Interviewer: The target is 6-pyruvoyl tetrahydrobiopterin synthase, with this sequence: MSPRSARLARLSRSVTFSACHRLHSKSLSDEENLKLFGKCNNPNGHGHNYKVVVTVRGEIDPVSGMVMNLTDLKEYMQAAIVEPLDHKNLDKDVPYFSEVVSTTENVAVFIWDNLQKLLPQGVLHKVEVQETEQNVVVYKGEETIVK

The starting minibinder is: VETTTTTFTVTDADGDVFHVTAVYQRDKNDPDETYTTFYFREEGGGRELSVPVYDDGAVLIYDYDDDDGDYPYNNPRNRAVIDLIIDAYEALQQ

The predicted pose of the binder on its target:
């Protein structure tokens, strides 16, 4: 049995935001969009109350006893999630979504990218985006590995 | 896998005996994520606590959605026994 070195720990924090959008690809015809996205293609759009859970992971710092300051994480989440997305039309008000379909998956990627700019490398573990109780996307920064 | 429950005991360096129930389960929202929650109580009516531990070994030390929750690993008094419980459980899984 090996002696235990520094213990890994996780902490998580959540925020909510409200936004509206339409699922519509500029690369598809109106018929193709309706077939692919169904009700979510309604030209009037629709809205959700999104819940986002951000998980960070790291070794517990022996001096501070922390993985990360929770107040700092809260501030990063306000800057990365709430400020750019809350009370917005994702497709019209958020430049990223002018060319990228505002699927739950792409919202998770957007949030991950914003958080990664603010957080030390290697600390961001997971972003969960809950669009509805039945539609939850988990993103861990896995992209196709360039081999 | 739905859930798996394992029970065992550990005895710490002071001779205190803990009865442990380990409940292994999959995260509802993340199908790639599994964790084990260790429910442990000290024989003789002492500590009765629980701690989630993920399959990568990470201990949950804070969940914002449960601000009033008890996070035993943050208390140095509990760390040695929690580490012992984790190690004993891993040995049982061999």
């Amino acid at each position: 049995m090996s002696p235990r070195s520094a213990r890994l720990a996780r902490l998580s924090r959540s925020v909510t935001f409200s936004a509206c959008h339409r699922l519509h690809s500029k690369s598809l015809s109106d018929e193709e969009n309706l077939k692919l996205f169904g009700k979510c293609n309604n030209p009037n759009g629709h809205g959700h109350n999104y819940k986002v859970v951000v998980t960070v992971r790291g070794e517990i710092d022996p001096v501070s006893g922390m993985v990360m300051n929770l107040t700092d994480l809260k501030e990063y989440m306000q800057a990365a999630i709430v400020e750019p997305l809350d009370h917005k039309n994702l497709d019209k008000d958020v430049p990223y979504f002018s060319e990228v379909v505002s699927t739950t998956e792409n919202v998770a990627v957007f949030i991950w990218d914003n958080l990664q700019k603010l957080l030390p490398q290697g600390v961001l573990h997971k972003v969960e985006v809950q669009e509805t109780e039945q539609n939850v996307v988990v993103y861990k920064g896995e992209e196709t590995i360039v081999k | 896998v739905e859930t798996t429950t394992t029970t065992f005991t550990v005895t710490d360096a002071d001779g205190d005996v803990f009865h442990v129930t380990a409940v292994y389960q999959r995260d509802k929202n993340d199908p790639d994520e599994t964790y084990t929650t260790f429910y442990f109580r000290e024989e003789g009516g002492g500590r009765e606590l629980s701690v989630p531990v993920y399959d990568d070994g990470a201990v949950l030390i804070y969940d914002y959605d449960d601000d009033d929750g008890d996070y035993p690993y943050n208390n140095p008094r509990n760390r040695a026994v929690i580490d012992l419980i984790i190690d004993a459980y891993e040995a049982l899984q061999q």

All structures and outcomes here are computed predictions, with no experiment behind them.

The first variant combines I61L and Y64E in a binder loop. How does it fare?

Designer: It comes out ahead in the prediction and becomes the parent. Leucine 61 keeps the backbone hydrogen bond to target R10 and the packing on target A9, but leans on target I60 in place of L11. Glutamate 64 keeps the backbone bond to target S12 and gives up the tyrosine's packing on R13. Since the substitutions arrive together, neither can take the credit alone.

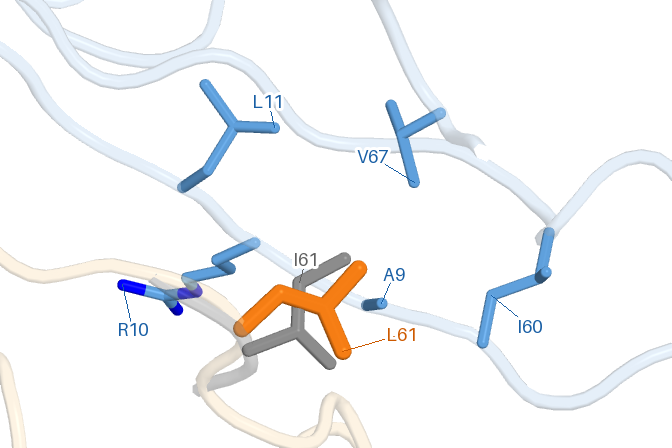
I61L is shown with target A9, R10, L11, I60 and V67, with the old side chain gray, the new one orange and target residues blue. Only one of the repeated predictions is pictured each time, with dashes for its possible hydrogen bonds; some don't hold up in repeat predictions, and the text doesn't count them.

Interviewer: What about L61D in that loop, with R79S in the binder's helix?

Designer: That ranks far worse, and the parent stays. Binder L61 rests against target A9 and I60, while R79 only grazes target G65. The variant has no reliable placement, so its contacts cannot be read. A charge on that nonpolar patch is a plausible cause, though R79S may contribute.

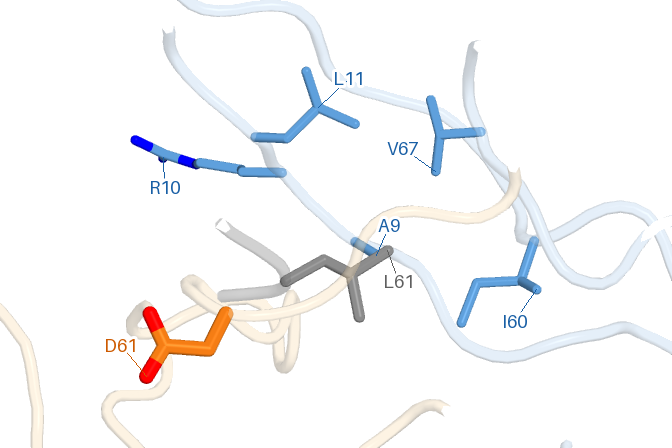
L61D is overlaid on the parent's pose beside target A9, R10, L11, I60 and V67.

Interviewer: What does G57W do in the binder's fifth strand?

Designer: It is expected to be a much weaker binder and is dropped. The glycine only brushes target R7 and L8, and with tryptophan the prediction finds no convincing complex. The large ring may not fit, or the strand may need glycine's backbone freedom.

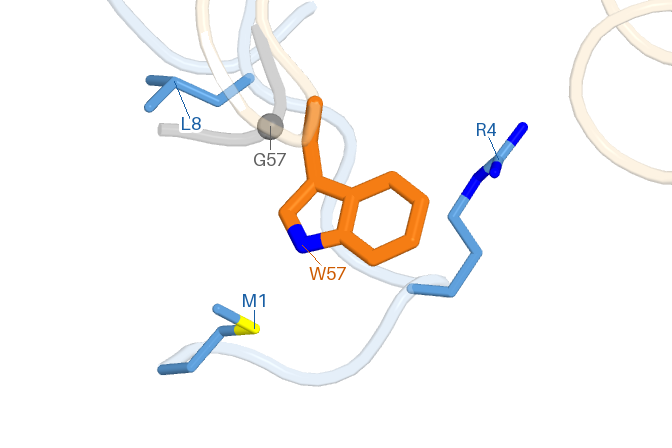
G57W is shown with target M1, R4 and L8.

Interviewer: And E33T, in another binder loop?

Designer: This variant ranks better and is the new parent. The glutamate's salt bridges to target R10 and K126 give way to a threonine hydrogen bond to target K140, and binder A58 gains packing on target R57. Exposed salt bridges often yield little because both charges are already well hydrated, so a short polar side chain may serve this loop better.

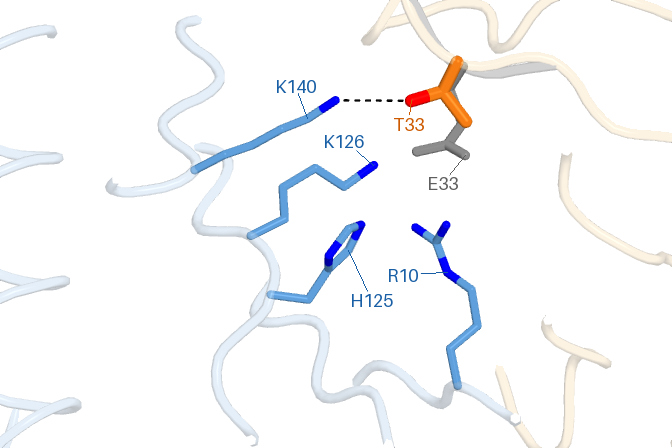
E33T appears with target R10, H125, K126 and K140.

Interviewer: With T33 carried forward, how does L61W compare?

Designer: It is inferior by the score, so leucine stays. Tryptophan retains leucine's contacts and adds target L11, G65 and V67, while binder N29 loses its packing on target V136. Accommodating the ring may shift the binder at a cost elsewhere. Touching more of the target does not guarantee a better fit.

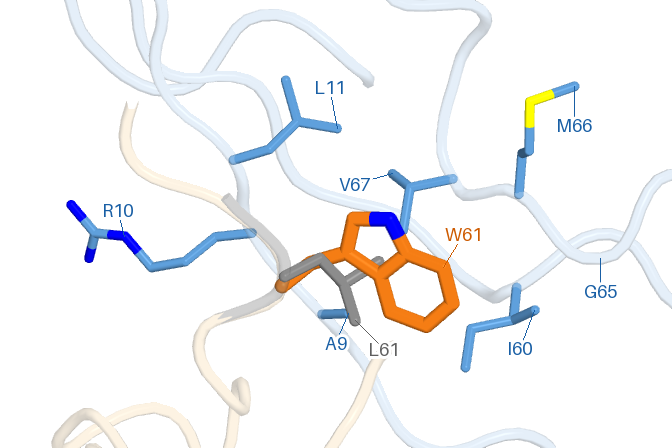
L61W is shown among target A9, L11, I60, G65 and V67.

Interviewer: What happens with the loop substitution D27T?

Designer: The ranking is essentially unchanged, and the parent keeps D27. Either side chain makes only glancing contact with target K126. A salt bridge that binder E64 makes to target K74 in the current parent disappears, with no evident penalty.

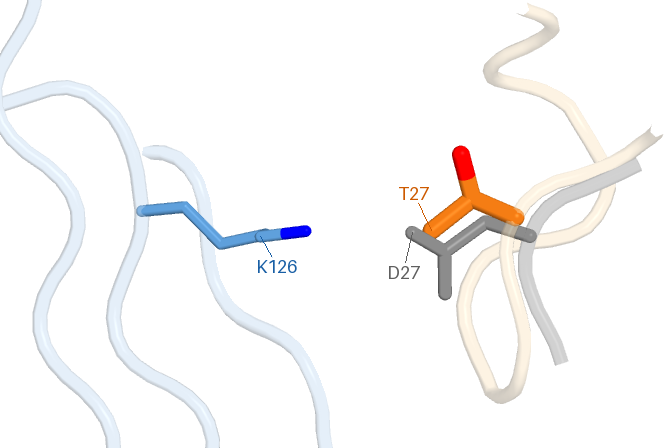
D27T is shown beside target K126.

Interviewer: How about L61V together with E64Q?

Designer: The pair comes out behind in the prediction and is set aside. Valine 61 packs on target A9 and L11 but misses I60, much like the original isoleucine. Glutamine 64 keeps the backbone bond to target S12, but trades the parent's salt bridges to target R13 and K74 for packing on S14 and V53 and a hydrogen bond to K51.

Elsewhere, binder I86 and D87 gain contacts with target R7, while binder L60 loses target R10 and binder D65 loses its bridge to target K51. Shorter reach at 61 or lost charge at 64 could be responsible.

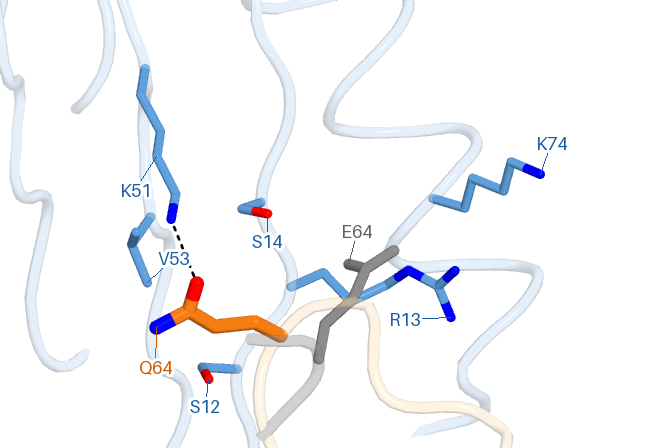
E64Q appears with target S12, R13, S14, K51, V53 and K74.

Interviewer: What comes of D30W in a loop plus I86W in the helix?

Designer: It ranks far below the parent, and neither is kept. Binder D30 bridges target K126 and K140 and packs on V138, whereas binder I86 hardly reaches target R7. No dependable pose emerges with the tryptophans. Removing the acid from between two lysines is a likely problem, but added bulk at 86 cannot be excluded.

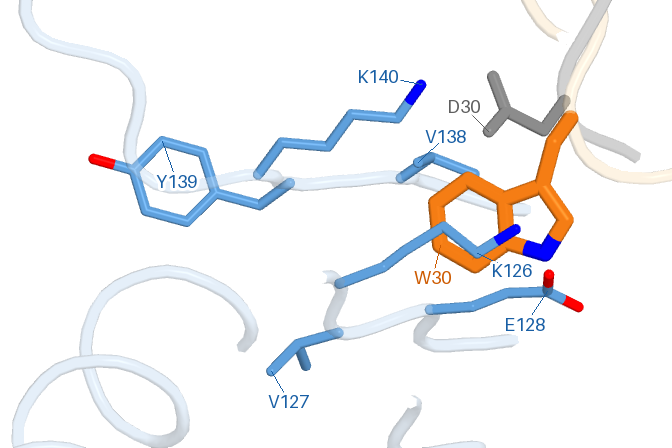
D30W is overlaid on the parent's pose near target K126, E128, V138 and K140.

Interviewer: And V59A, in the fifth strand?

Designer: A much weaker binder is predicted, so valine remains. Alanine preserves the backbone hydrogen bonds to target L8 and R10 but loses the packing on target R7. The bridge from binder E64 to target K74 also goes, though that was harmless with D27T. I infer that strand pairing needs the support of valine's branched side chain against the arginine.

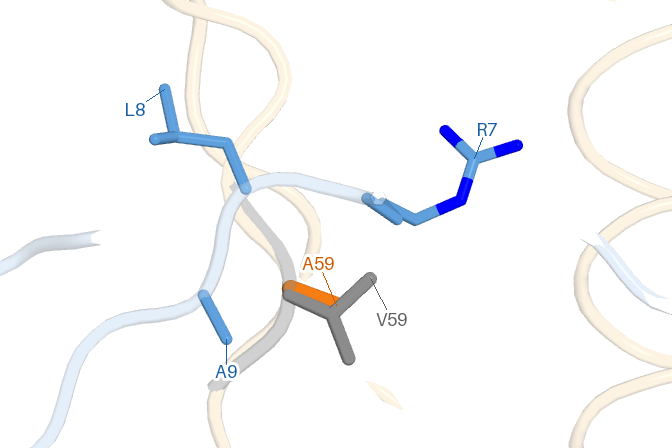
V59A is shown with target R7, L8 and A9.

Interviewer: What about R47K in the fourth strand, with D66N in a loop?

Designer: They come out about level with the parent and are not adopted. Neither position holds a consistent target contact before or after, which fits the result. Binder E64 again loses its bridge to target K74 without apparent cost.

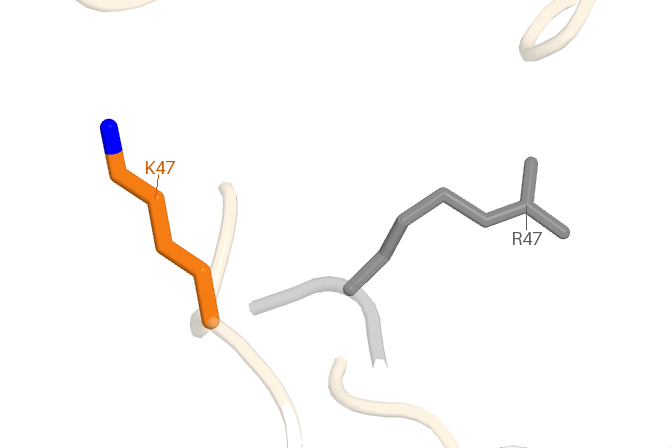
R47K is shown with the parent overlaid on the variant's pose and no target residue near enough to draw.

Interviewer: How does A58I do in the fifth strand?

Designer: By the score it is far inferior, and alanine stays. Both side chains pack on target L8, A9, R10 and R57. Binder G57 gains a backbone hydrogen bond to target R7, but binder D56 loses its salt bridge to target R57, and binder N29 leaves target V136. The site may be too snug for isoleucine, although the contacts alone don't explain so large a drop.

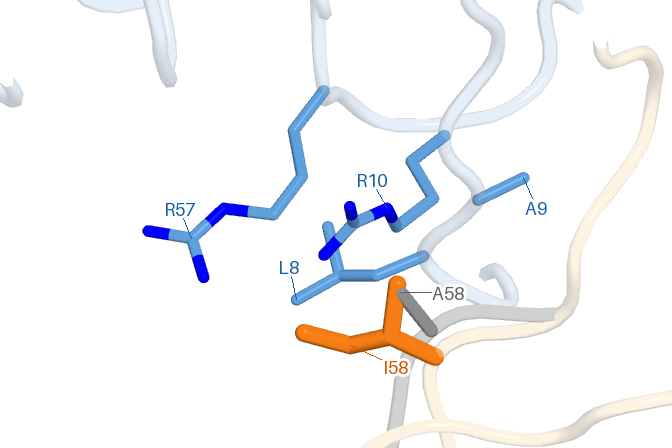
A58I appears among target L8, A9, R10 and R57.

Interviewer: What if one binder loop takes both N29F and T33Y?

Designer: The variant falls far behind in the prediction and is discarded. In the parent, N29 hydrogen-bonds to target E128 and packs on V136, while T33 hydrogen-bonds to target K140. Neither aromatic replacement finds a lasting contact. Binder D30 also loses its hold on target K126, V138 and K140, while binder D32 picks up bridges to target R10, K126 and K140. The loop seems to rearrange, and the new bridges apparently don't compensate.

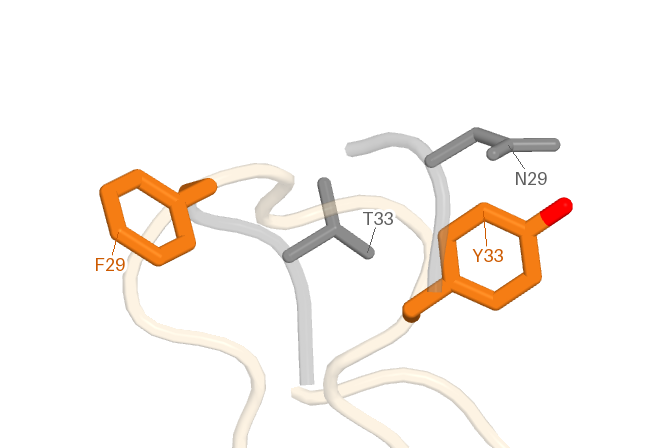
N29F and T33Y are shown with the parent overlaid on the variant's pose and no target residue near enough to draw.

Interviewer: And A58Q in the strand, with R79K in the helix?

Designer: That ranks much worse, leaving the parent in place. Binder A58 nestles against target L8, A9, R10 and R57, while binder R79 merely skims target I60 and G65. The variant cannot be placed with confidence. Crowding at 58 would agree with A58I, though this pair doesn't isolate it.

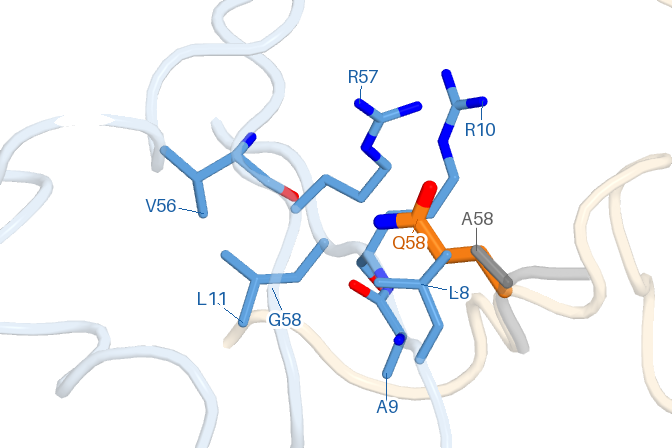
A58Q is overlaid on the parent's pose near target L8, A9, R10 and R57.

Interviewer: What do D30Y and the helix substitution D83Y do together?

Designer: They are expected to give a far weaker binder and are dropped. They remove the charges that pair binder D30 with target K126 and K140, and binder D83 with target R7, and no trustworthy pose remains. These basic residues seem to favor acidic partners, though neither variant at 30 changes that position alone.

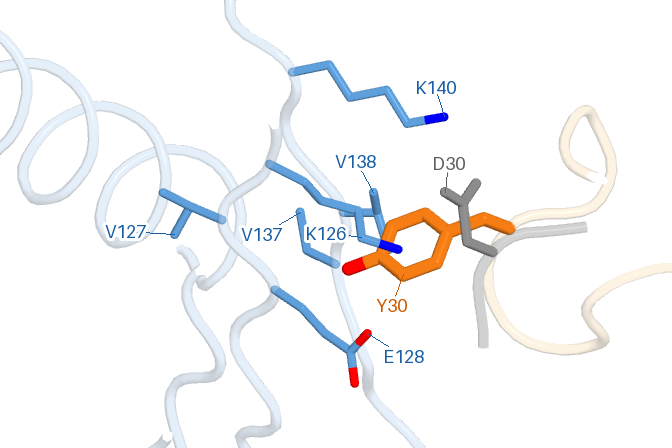
D30Y is overlaid on the parent's pose beside target K126, E128, V138 and K140.

Interviewer: How does L61E fare on its own?

Designer: It comes out far behind, so leucine is retained. The parent's packing on target A9 and I60 gives way to an uncertain placement of the whole binder. Here one substitution is responsible, probably because a carboxylate is costly to strip of water against a nonpolar surface. That supports the suspicion about L61D.

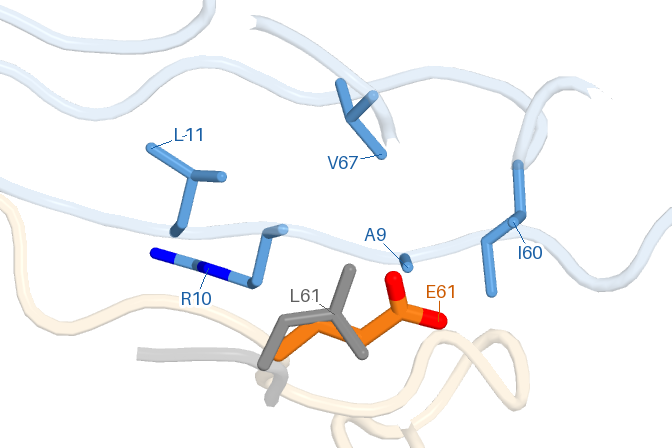
L61E is overlaid on the parent's pose with target A9, R10, L11, I60 and V67.

Interviewer: What about its loop neighbor, with Y62W?

Designer: The variant ranks worse, and tyrosine stays. Binder Y62 makes a backbone hydrogen bond to target S12 and packs on target L70. Tryptophan loses both and simply rests against S12, and the bridge from binder E64 to target K74 goes too. The larger ring may pull the backbone out of alignment.

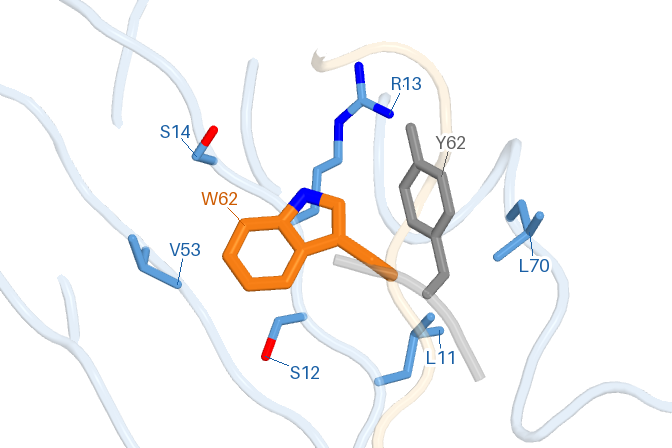
Y62W is shown with target L11, S12, R13, S14, V53 and L70.

Interviewer: And E64R, in the same loop?

Designer: It is much inferior by the score and is not kept. Arginine still bonds to target S12, but loses the salt bridges to target R13 and K74, the packing on R13 and the hydrogen bond to the backbone of S14. Binder L60 also comes off target R10. Since the K74 bridge appears dispensable, the other losses and repulsion between positive charges are likelier causes.

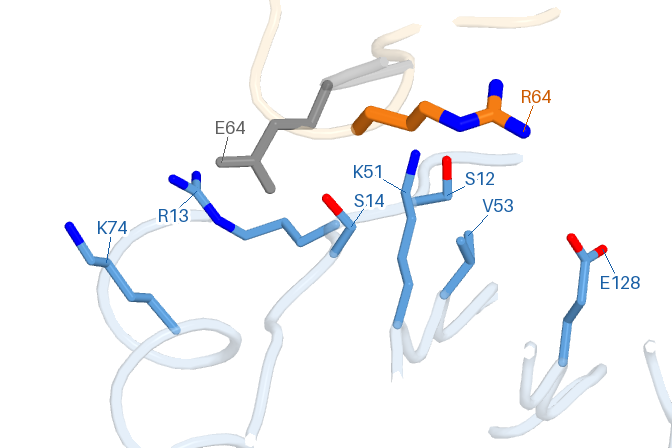
E64R appears with target S12, R13, S14, K51 and K74.

Interviewer: Which design is best overall?

Designer: The one carrying E33T, I61L and Y64E, which ranks far better than the start and has a confidently predicted interface: VETTTTTFTVTDADGDVFHVTAVYQRDKNDPDTTYTTFYFREEGGGRELSVPVYDDGAVLLYDEDDDDGDYPYNNPRNRAVIDLIIDAYEALQQ

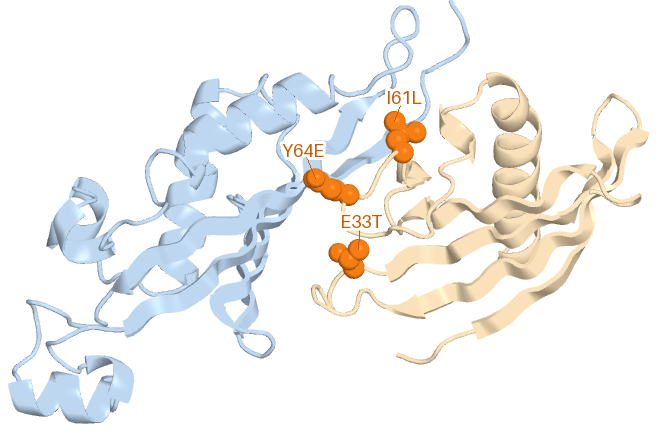
The final complex is shown with the target pale blue, the binder pale orange and the side chains that differ from the start as orange spheres.

Interviewer: What does this target want from a binder?

Designer: The predictions favor backbone pairing with target L8, R10 and S12 through binder positions 59, 61, 62 and 64, supported by closely fitting side chains. On the binder, that means glycine at 57, a small alanine at 58, valine at 59 against target R7, leucine at 61 reaching target I60, and tyrosine at 62 against target L70.

Around that core, they favor acids facing the target's basic residues: binder D30 with K126 and K140, D56 with R57, E64 with R13, D65 with K51, and D83 with R7. Of these, only E64 is varied alone. Short polar side chains suit binder positions 29 and 33, while 27, 47 and 66 tolerate the modest changes tried.

The predictions argue against extra bulk at binder positions 57, 58, 61 and 62, trimming 59, negative charge at 61 and positive charge at 64. Aromatic rings at 29, 30 and 33 also look unfavorable, though that evidence comes only from paired substitutions.